The target is a bacterial histidine triad (HIT) protein, from a family known for binding and hydrolysing nucleotides. Its site consists of a helical stretch and the loops beside it, and our binder is a 94-residue minibinder. All structures and binding outcomes here come from a model, and none has been measured.

Target sequence: MSSVPSTAFRLHPQLHEDTIHLGDFPLCQLLLLKNATLPWYILVPMLPGLREIHDLSRAHQHQLVDESSQLAMLMQQLHSPSKLNIAALGNMVPQLHLHHIARYESDPAWPGPVWGNLPAAAYDEAALEQLVERLHAHMPAFFTFARPWER

Starting binder: MEEVREIVKSLSEDEKDLVVRMLLYGQAALRKALGSGKERSEVVFPFLGVEAAVEMDRETKEELLAKLGELEEIVVEEQKKDQEEYFRRFFGRR

Backbone model:
Amino acid sequence: MSSVPSTAFRLHPQLHEDTIHLGDFPLCQLLLLKNATLPWYILVPMLPGLREIHDLSRAHQHQLVDESSQLAMLMQQLHSPSKLNIAALGNMVPQLHLHHIARYESDPAWPGPVWGNLPAAAYDEAALEQLVERLHAHMPAFFTFARPWER
Amino acid sequence: MEEVREIVKSLSEDEKDLVVRMLLYGQAALRKALGSGKERSEVVFPFLGVEAAVEMDRETKEELLAKLGELEEIVVEEQKKDQEEYFRRFFGRR
């Protein structure tokens, strides 16, 4: 139908640098922010040219919420947070991405937002391997692990 | 293509949602199978609580993935047109 060249999805370079790609849901990439202070995941719909949720069709908006809900349930199971913070905040990275942050009453930023209020903390290799093993035990069949996390 | 688009236009918004979901999960299953690197493998479609396993070679997996993507784009395009028309009617008197 259309002869317009399609632009393939590409993760924004800053998101690529700041995160670890864990794998893909049917619509979104699942990323882990490189700060081990709190479990902080990011979903990015794998479609080119998206800036805002309303850029998605109705069906894609519903799928985004479904995948966000699946991630939220996983985070409850894995991390037992007091609360989740879910936000599409991102002025410096305009590509649509949805943060999912496990919060605890004891965390360094509580009760405020985490932006600008968390210390830096690196994940070590053992911690990442352990997290990935837990993900393998819980992820649904339609989730596809990225390299090097495949089995 | 015009005939496919007319069929899509006849779907309710709920039906369009379902079709897009079906296409997304089918594509995910195909991408997962292609990612294994195997020339021939069983592709498992875990959709709507039912699993269907189909043996496919790499060429078939790639062709079907592309076709499902094309169908998804058509349905999504029509759904976005519906959203734009609703918005225009709501705000069209500026």
């Amino acid at each position: 139908m259309s002869s317009v060249p399609s632009t393939a999805f590409r993760l924004h370079p800053q998101l690529h640098e700041d995160t670890i790609h864990l794998g893909d849901f049917p619509l979104c990439q699942l990323l882990l922010l490189k700060n081990a202070t709190l479990p902080w995941y990011i979903l990015v719909p794998m479609l080119p040219g998206l800036r805002e949720i309303h850029d998605l069709s109705r069906a894609h908006q519903h799928q985004l919420v479904d995948e966000s809900s699946q991630l939220a349930m996983l985070m409850q199971q894995l991390h037992s947070p007091s609360k989740l913070n879910i936000a599409a905040l991102g002025n410096m990275v305009p590509q649509l991405h949805l943060h999912h942050i496990a919060r605890y009453e004891s965390d360094p930023a509580w009760p405020g937002p985490v932006w600008g209020n968390l210390p830096a903390a690196a994940y070590d290799e053992a911690a990442l391997e352990q997290l990935v093993e837990r993900l393998h035990a819980h992820m649904p069949a339609f989730f596809t692990f990225a390299r090097p996390w495949e089995r | 293509m015009e005939e496919v688009r007319e069929i899509v236009k006849s779907l309710s918004e709920d039906e369009k949602d379902l079709v897009v979901r079906m296409l997304l999960y089918g594509q995910a299953a195909l991408r997962k199978a292609l990612g294994s690197g195997k020339e021939r493998s069983e592709v498992v479609f875990p959709f709507l609580g039912v699993e269907a396993a189909v043996e496919m070679d790499r060429e078939t997996k790639e062709e079907l993935l592309a076709k499902l993507g094309e169908l998804e784009e058509i349905v999504v395009e029509e759904q976005k047109k519906d959203q734009e028309e609703y918005f225009r009617r709501f705000f069209g008197r500026r």

The binder's second helix runs from target Arg58 and Ala59, past Gln63 and Asp66, to Pro26 and the loop spanning Ala141 to Thr144. Its third helix meets the target between Asp55 and His60. Each mutant is built on, and compared with, the best design so far, which we call the template.

## Positions 35 and 46

What's the predicted binding outcome of G35S/P46A? An improvement, and this mutant becomes the template.

Ser35, in the binder's second helix, only grazes target Thr144. In the first strand, Ala46 gives up the proline's packing against target Ala141. Elsewhere, binder Arg21 gains a hydrogen bond to target Gln63. These small shifts do not clearly explain the gain.

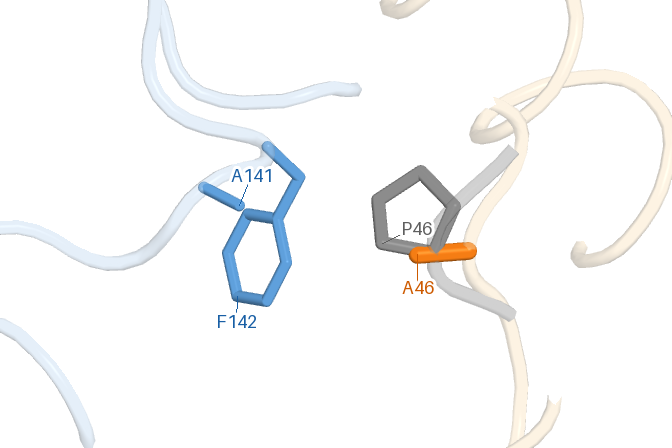
P46A beside target Ala141 and Phe142, with the old side chain gray, the new one orange and target residues blue. Only one of the repeated predictions is pictured each time, with dashes for its possible hydrogen bonds; some don't hold up in repeat predictions, and the text doesn't count them.

## Positions 17 and 72

If D17K/E72R were made, would predicted binding suffer? Yes, severely, and the model cannot place the binder reliably.

Binder Asp17 forms a salt bridge with target Arg58 and a hydrogen bond with His62, while binder Glu72, in the third helix, hydrogen-bonds to target His60. Both acids turn positive. Lysine beside arginine is a likely source of repulsion, though either reversal could be responsible.

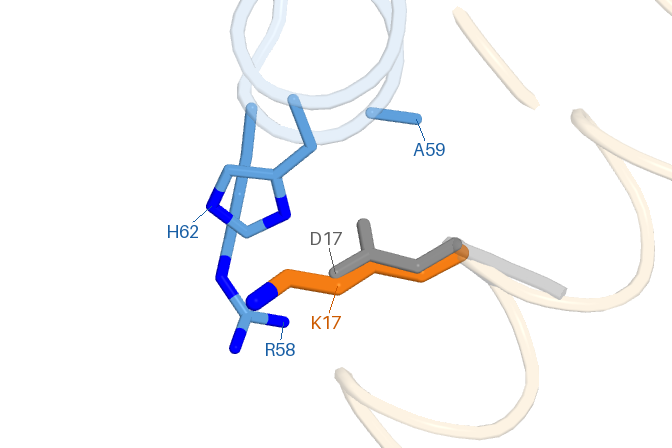
D17K overlaid on the earlier pose, near target Arg58, Ala59 and His62.

## Positions 25 and 66

True or false: relative to the template, Y25F/A66E is predicted to favor binding. False; it is expected to weaken binding.

Binder Phe25 still rests against target Pro26 and Phe142, but without the hydroxyl it loses the hydrogen bond to target Gln63. Binder position 66 makes no lasting contact either way, so the missing hydroxyl is the likelier cause.

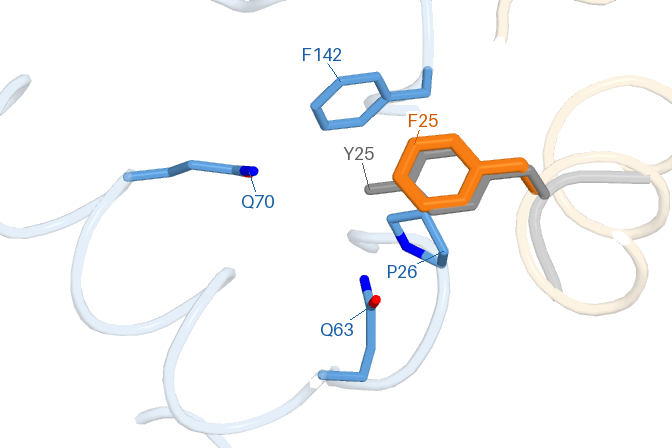
Y25F among target Pro26, Gln63, Gln70 and Phe142.

## Positions 16 and 79

What does K16L/Q79D do to computed binding? It brings no meaningful shift, and we keep the template.

Binder position 16 stays clear of the target. In the third helix, Asp79 keeps the glutamine's hydrogen bonds to the backbone of target Arg58 and Ala59, but loses the one to Ser57 and some packing. Binder Arg21 also lets go of target Gln63. Apparently a shorter polar side chain can serve here.

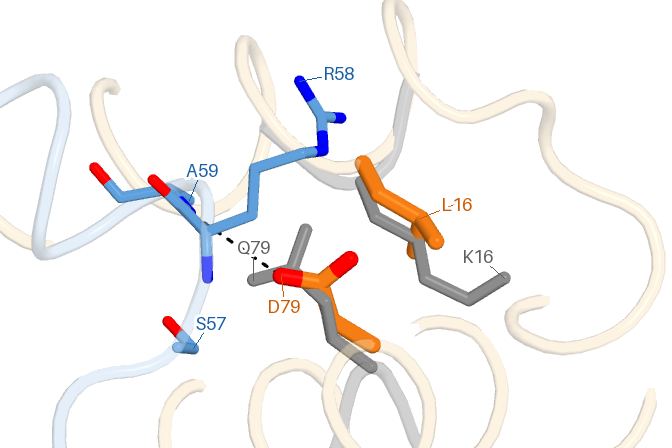
Q79D and K16L, with target Ser57, Arg58 and Ala59.

## Positions 24, 72 and 79

Would modelled binding suffer under L24E/E72H/Q79M? Yes, heavily, with no trustworthy arrangement of the complex.

Binder Leu24, which lies against target Gln63, becomes charged. Binder Glu72 loses the carboxylate that engages target His60, and Met79 cannot reproduce the glutamine's side-chain hydrogen bonds around target Ser57 to Ala59. With three contacts disturbed at once, we cannot single one out.

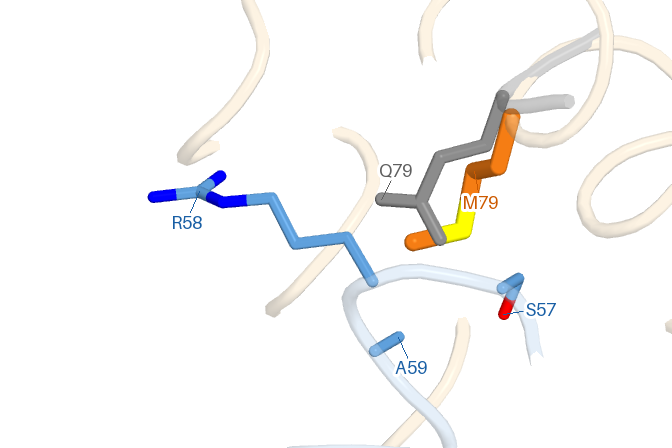
Q79M overlaid on the earlier pose, by target Ser57, Arg58 and Ala59.

## Positions 21 and 73

True or false: the model favors R21Y/E73L over the template. False; predicted binding is far worse.

Binder Arg21 pairs with target Asp66 and hydrogen-bonds to Gln63. Tyrosine abandons both for target Ala59, while binder Leu73 newly touches target Thr7 and Pro48. Binder Val20 and Leu24 gain packing too, but binder Glu13, Asp17 and Gln79 each lose a hydrogen bond. The added packing seems a poor trade for these polar links.

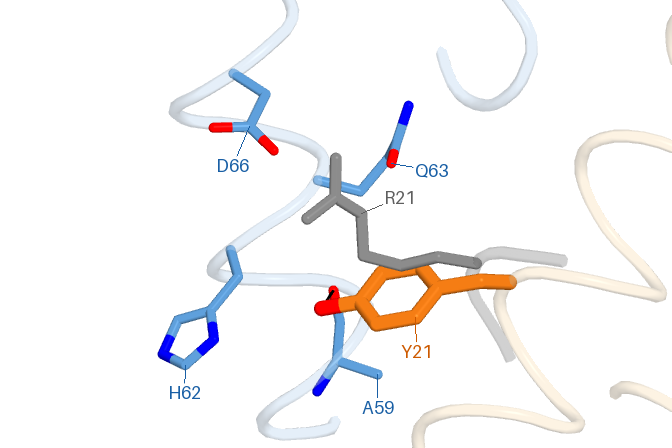
R21Y with target Ala59, His62, Gln63 and Asp66.

## Positions 20, 21 and 80

What's the expected outcome of V20Y/R21E/K80R? A large reduction in predicted binding, and the binder's placement becomes uncertain.

Binder Val20 sits on target Ala59, where tyrosine may be too bulky. Glu21 would bring a negative charge toward target Asp66, inviting repulsion. Arg80 at least keeps the charge of the lysine that hydrogen-bonds to the target's Asp55 backbone. The individual effects cannot be separated.

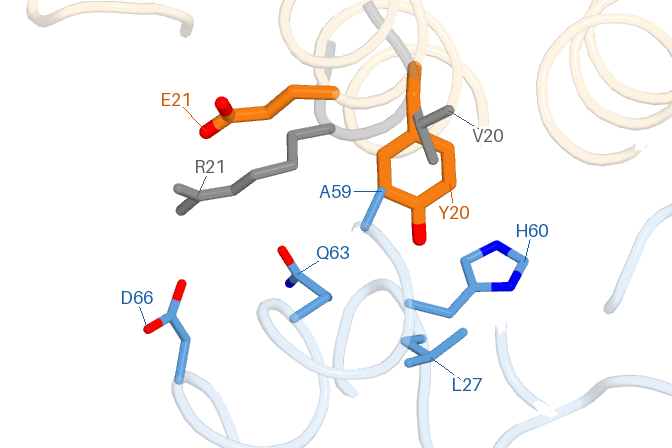
V20Y and R21E near target Leu27, Ala59, His60, Gln63 and Asp66.

## Positions 27 and 80

If we make Q27M/K80L, does predicted binding suffer? Yes, greatly, and no dependable binding geometry emerges.

Binder Gln27, in the second helix, has no persistent target contact. Binder Lys80, in the third, leans on target Ser57 and donates a hydrogen bond to the Asp55 backbone, which a leucine side chain cannot do. That loss alone is a thin explanation for so large a drop.

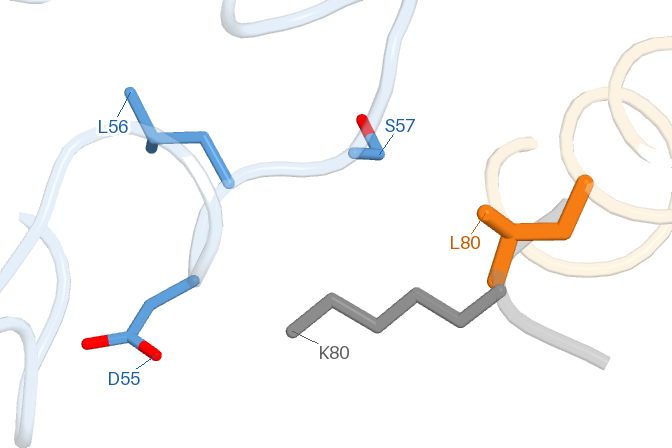
K80L beside target Asp55, Leu56 and Ser57.

## Positions 13, 78 and 80

True or false: E13D/E78Q/K80Y is computed to favor binding. True, and this mutant is our new template.

Binder Tyr80 lies against target Leu56 and Ser57 and hydrogen-bonds to the backbone of Asp55 and Ser57, covering more of the loop than lysine does. Binder Asp13 keeps its backbone hydrogen bond to target Arg58 but no longer packs there, and binder Gln79 also withdraws from that arginine. Binder position 78 makes no steady contact. Tyrosine is a plausible contributor, but the three replacements share the credit.

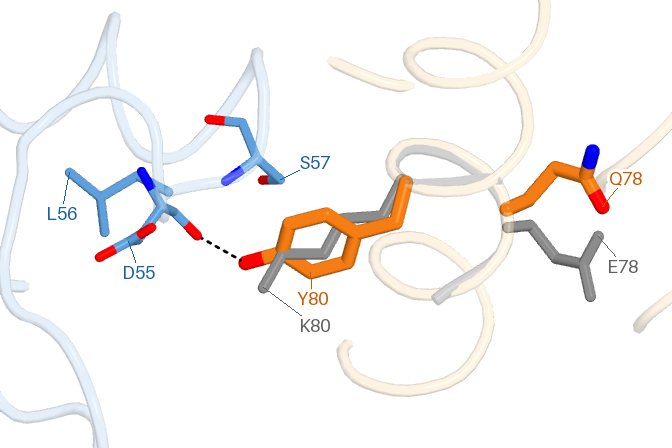
K80Y and E78Q, with target Asp55, Leu56 and Ser57.

## Positions 14, 24 and 32

What's the modelled binding outcome of D14S/L24Q/K32N? A steep reduction.

All three lie along the binder's second helix. Ser14 loses the salt bridge to target Arg58. Gln24 leaves target Gln63 for Pro26 and the Leu27 backbone. Asn32 still bonds to the target's Phe143 backbone but, shorter than lysine, misses Ala141 and Thr144. The helix probably loosens at both ends.

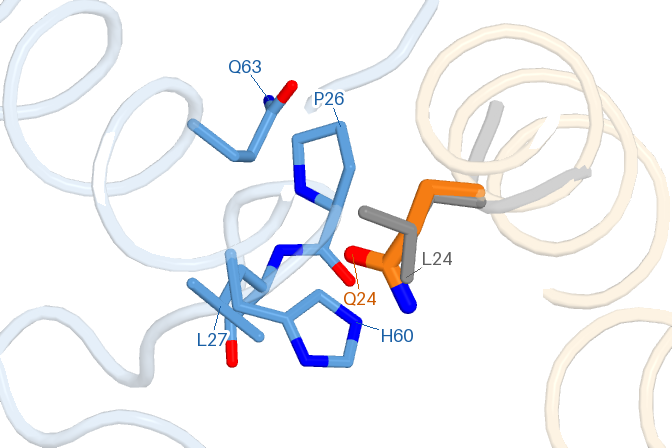
L24Q among target Pro26, Leu27, His60 and Gln63.

## Positions 28 and 72

Would A28G/E72F harm predicted binding? Yes, badly, and the model settles on no convincing complex.

Glycine removes the methyl group that binder Ala28 sets against target Pro26, and it tends to destabilize helices. Binder Phe72 cannot make the glutamate's hydrogen bond to target His60. Every mutant that changes Glu72 has fared very poorly, but always with other replacements present.

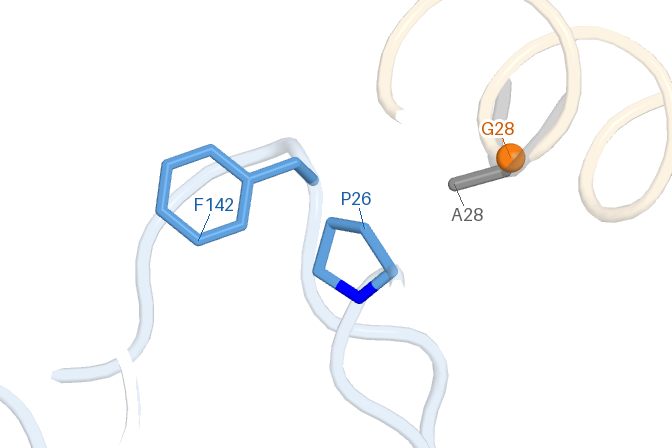
A28G next to target Pro26 and Phe142.

## Positions 21, 46 and 51

True or false: R21Y/A46W/E51W should improve computed binding. False; it falls sharply, and the binder's position is unresolved.

Tyr21 again removes the binder's charged partner for target Asp66. Binder Ala46 and Glu51, on the first and second strands, just brush target Ala141, so two tryptophans might crowd that loop or disturb the binder's own fold.

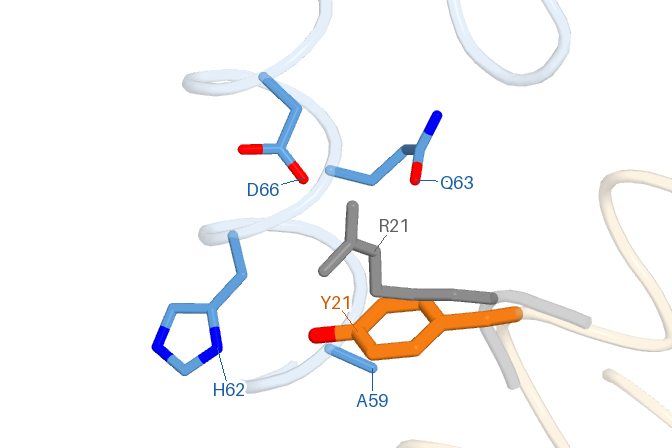
R21Y near target Ala59, His62, Gln63 and Asp66.

## Positions 13 and 80

What happens to predicted binding with D13E/Y80L? Little changes, and the template stays.

Binder Glu13 keeps the hydrogen bond to target Arg58, as suits a contact made through the backbone. Binder Leu80 touches only target Ser57, losing both of the tyrosine's hydrogen bonds, while binder Gln83 gains contacts with target Leu56 and Ser57 that may compensate. So tyrosine is not indispensable, and leucine alone may not explain the Q27M/K80L result.

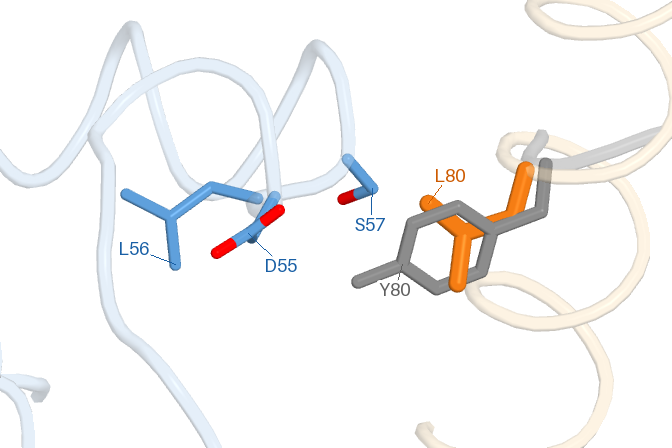
Y80L beside target Asp55, Leu56 and Ser57.

## Positions 28 and 31

If A28R/R31I were made, would modelled binding suffer? Yes, by a wide margin.

Binder Arg28 stays against target Pro26 and even forms a salt bridge with target Asp24. One helical turn along, Ile31 loses the arginine's hydrogen bond to the target's Pro26 backbone. Either that bond matters or position 28 accommodates bulk poorly; a new salt bridge is no guarantee of a better design.

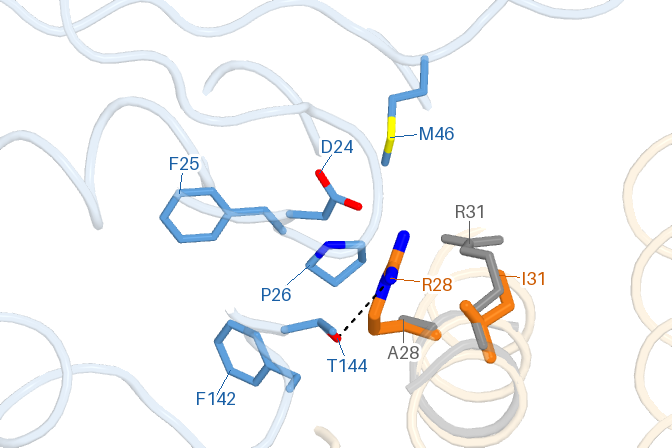
A28R and R31I around target Asp24, Pro26, Phe142 and Thr144.

## Positions 13, 17 and 80

True or false: D13K/D17F/Y80W is predicted to strengthen binding. False; it is expected to weaken it greatly.

Binder Lys13 puts a positive charge near target Arg58. Phe17 retains packing but loses the salt bridge to that arginine and the hydrogen bonds to target Ala59 and His62. Binder Asp14 loses its salt bridge too, and Gln79 leaves target Ser57. Binder Trp80 covers target Asp55 to Ser57 without hydrogen bonds. Stripping Arg58 of its acidic partners is probably the main cost.

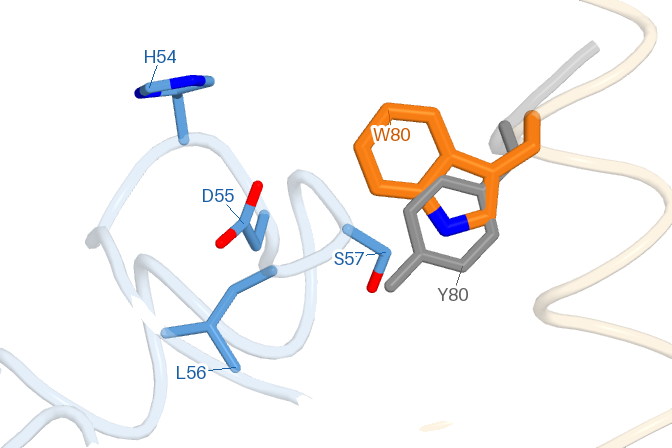
Y80W with target His54, Asp55, Leu56 and Ser57.

## Positions 14, 51 and 80

What's the computed binding outcome of D14F/E51D/Y80F? A reduction.

Binder Phe14 loses the salt bridge to target Arg58, although binder Asp13 trades its backbone hydrogen bond for one, perhaps softening the loss. Binder Asp51 no longer grazes target Ala141. Binder Phe80 packs along target Asp55 to Ser57 without hydrogen bonds. Since Leu80 is tolerated without them, position 14 is the stronger suspect.

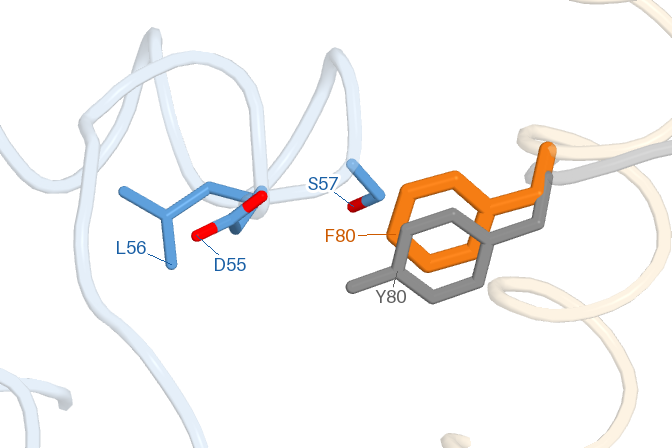
Y80F against target Asp55, Leu56 and Ser57.

## What the predictions favor

The best design carries E13D/G35S/P46A/E78Q/K80Y. Its predicted binding is far better than that of the starting binder, and its interface is modelled with confidence.

Final binder: MEEVREIVKSLSDDEKDLVVRMLLYGQAALRKALSSGKERSEVVFAFLGVEAAVEMDRETKEELLAKLGELEEIVVEQQYKDQEEYFRRFFGRR

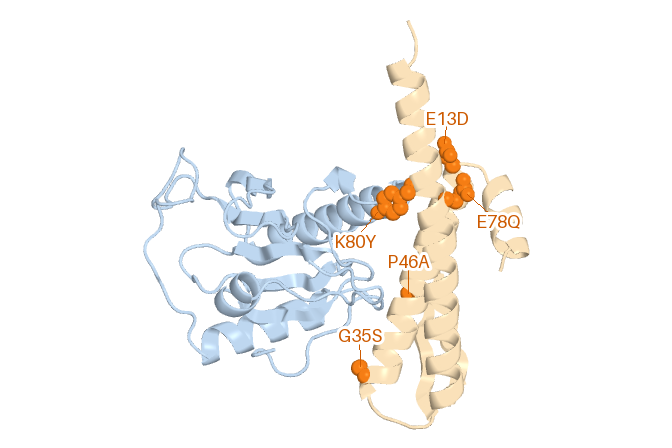
The final complex, with the target pale blue, the binder pale orange and side chains that differ from the start as orange spheres.

Because every mutant combines replacements, preferences at single positions remain inferences. The predictions favor a second helix that complements the target's charges: aspartates at binder positions 14 and 17 for target Arg58, an acid at 13 nearby, and Arg21 for target Asp66 and Gln63. Binder Val20, Leu24 and Ala28 supply compact nonpolar packing, and Tyr25 offers a ring to target Pro26 and Phe142 and a hydroxyl to Gln63. The long side chains of binder Arg31 and Lys32 reach the backbone of the target's loops.

On the binder's third helix, the predictions favor Glu72 facing target His60, with Val76 packed alongside, and glutamine or aspartate at 79. Position 80 takes tyrosine against target Asp55 to Ser57, though leucine does about as well in one mutant. They disfavor positive charge near target Arg58, negative charge near target Asp66, and giving up the second helix's salt bridges and hydrogen bonds for extra hydrophobic bulk.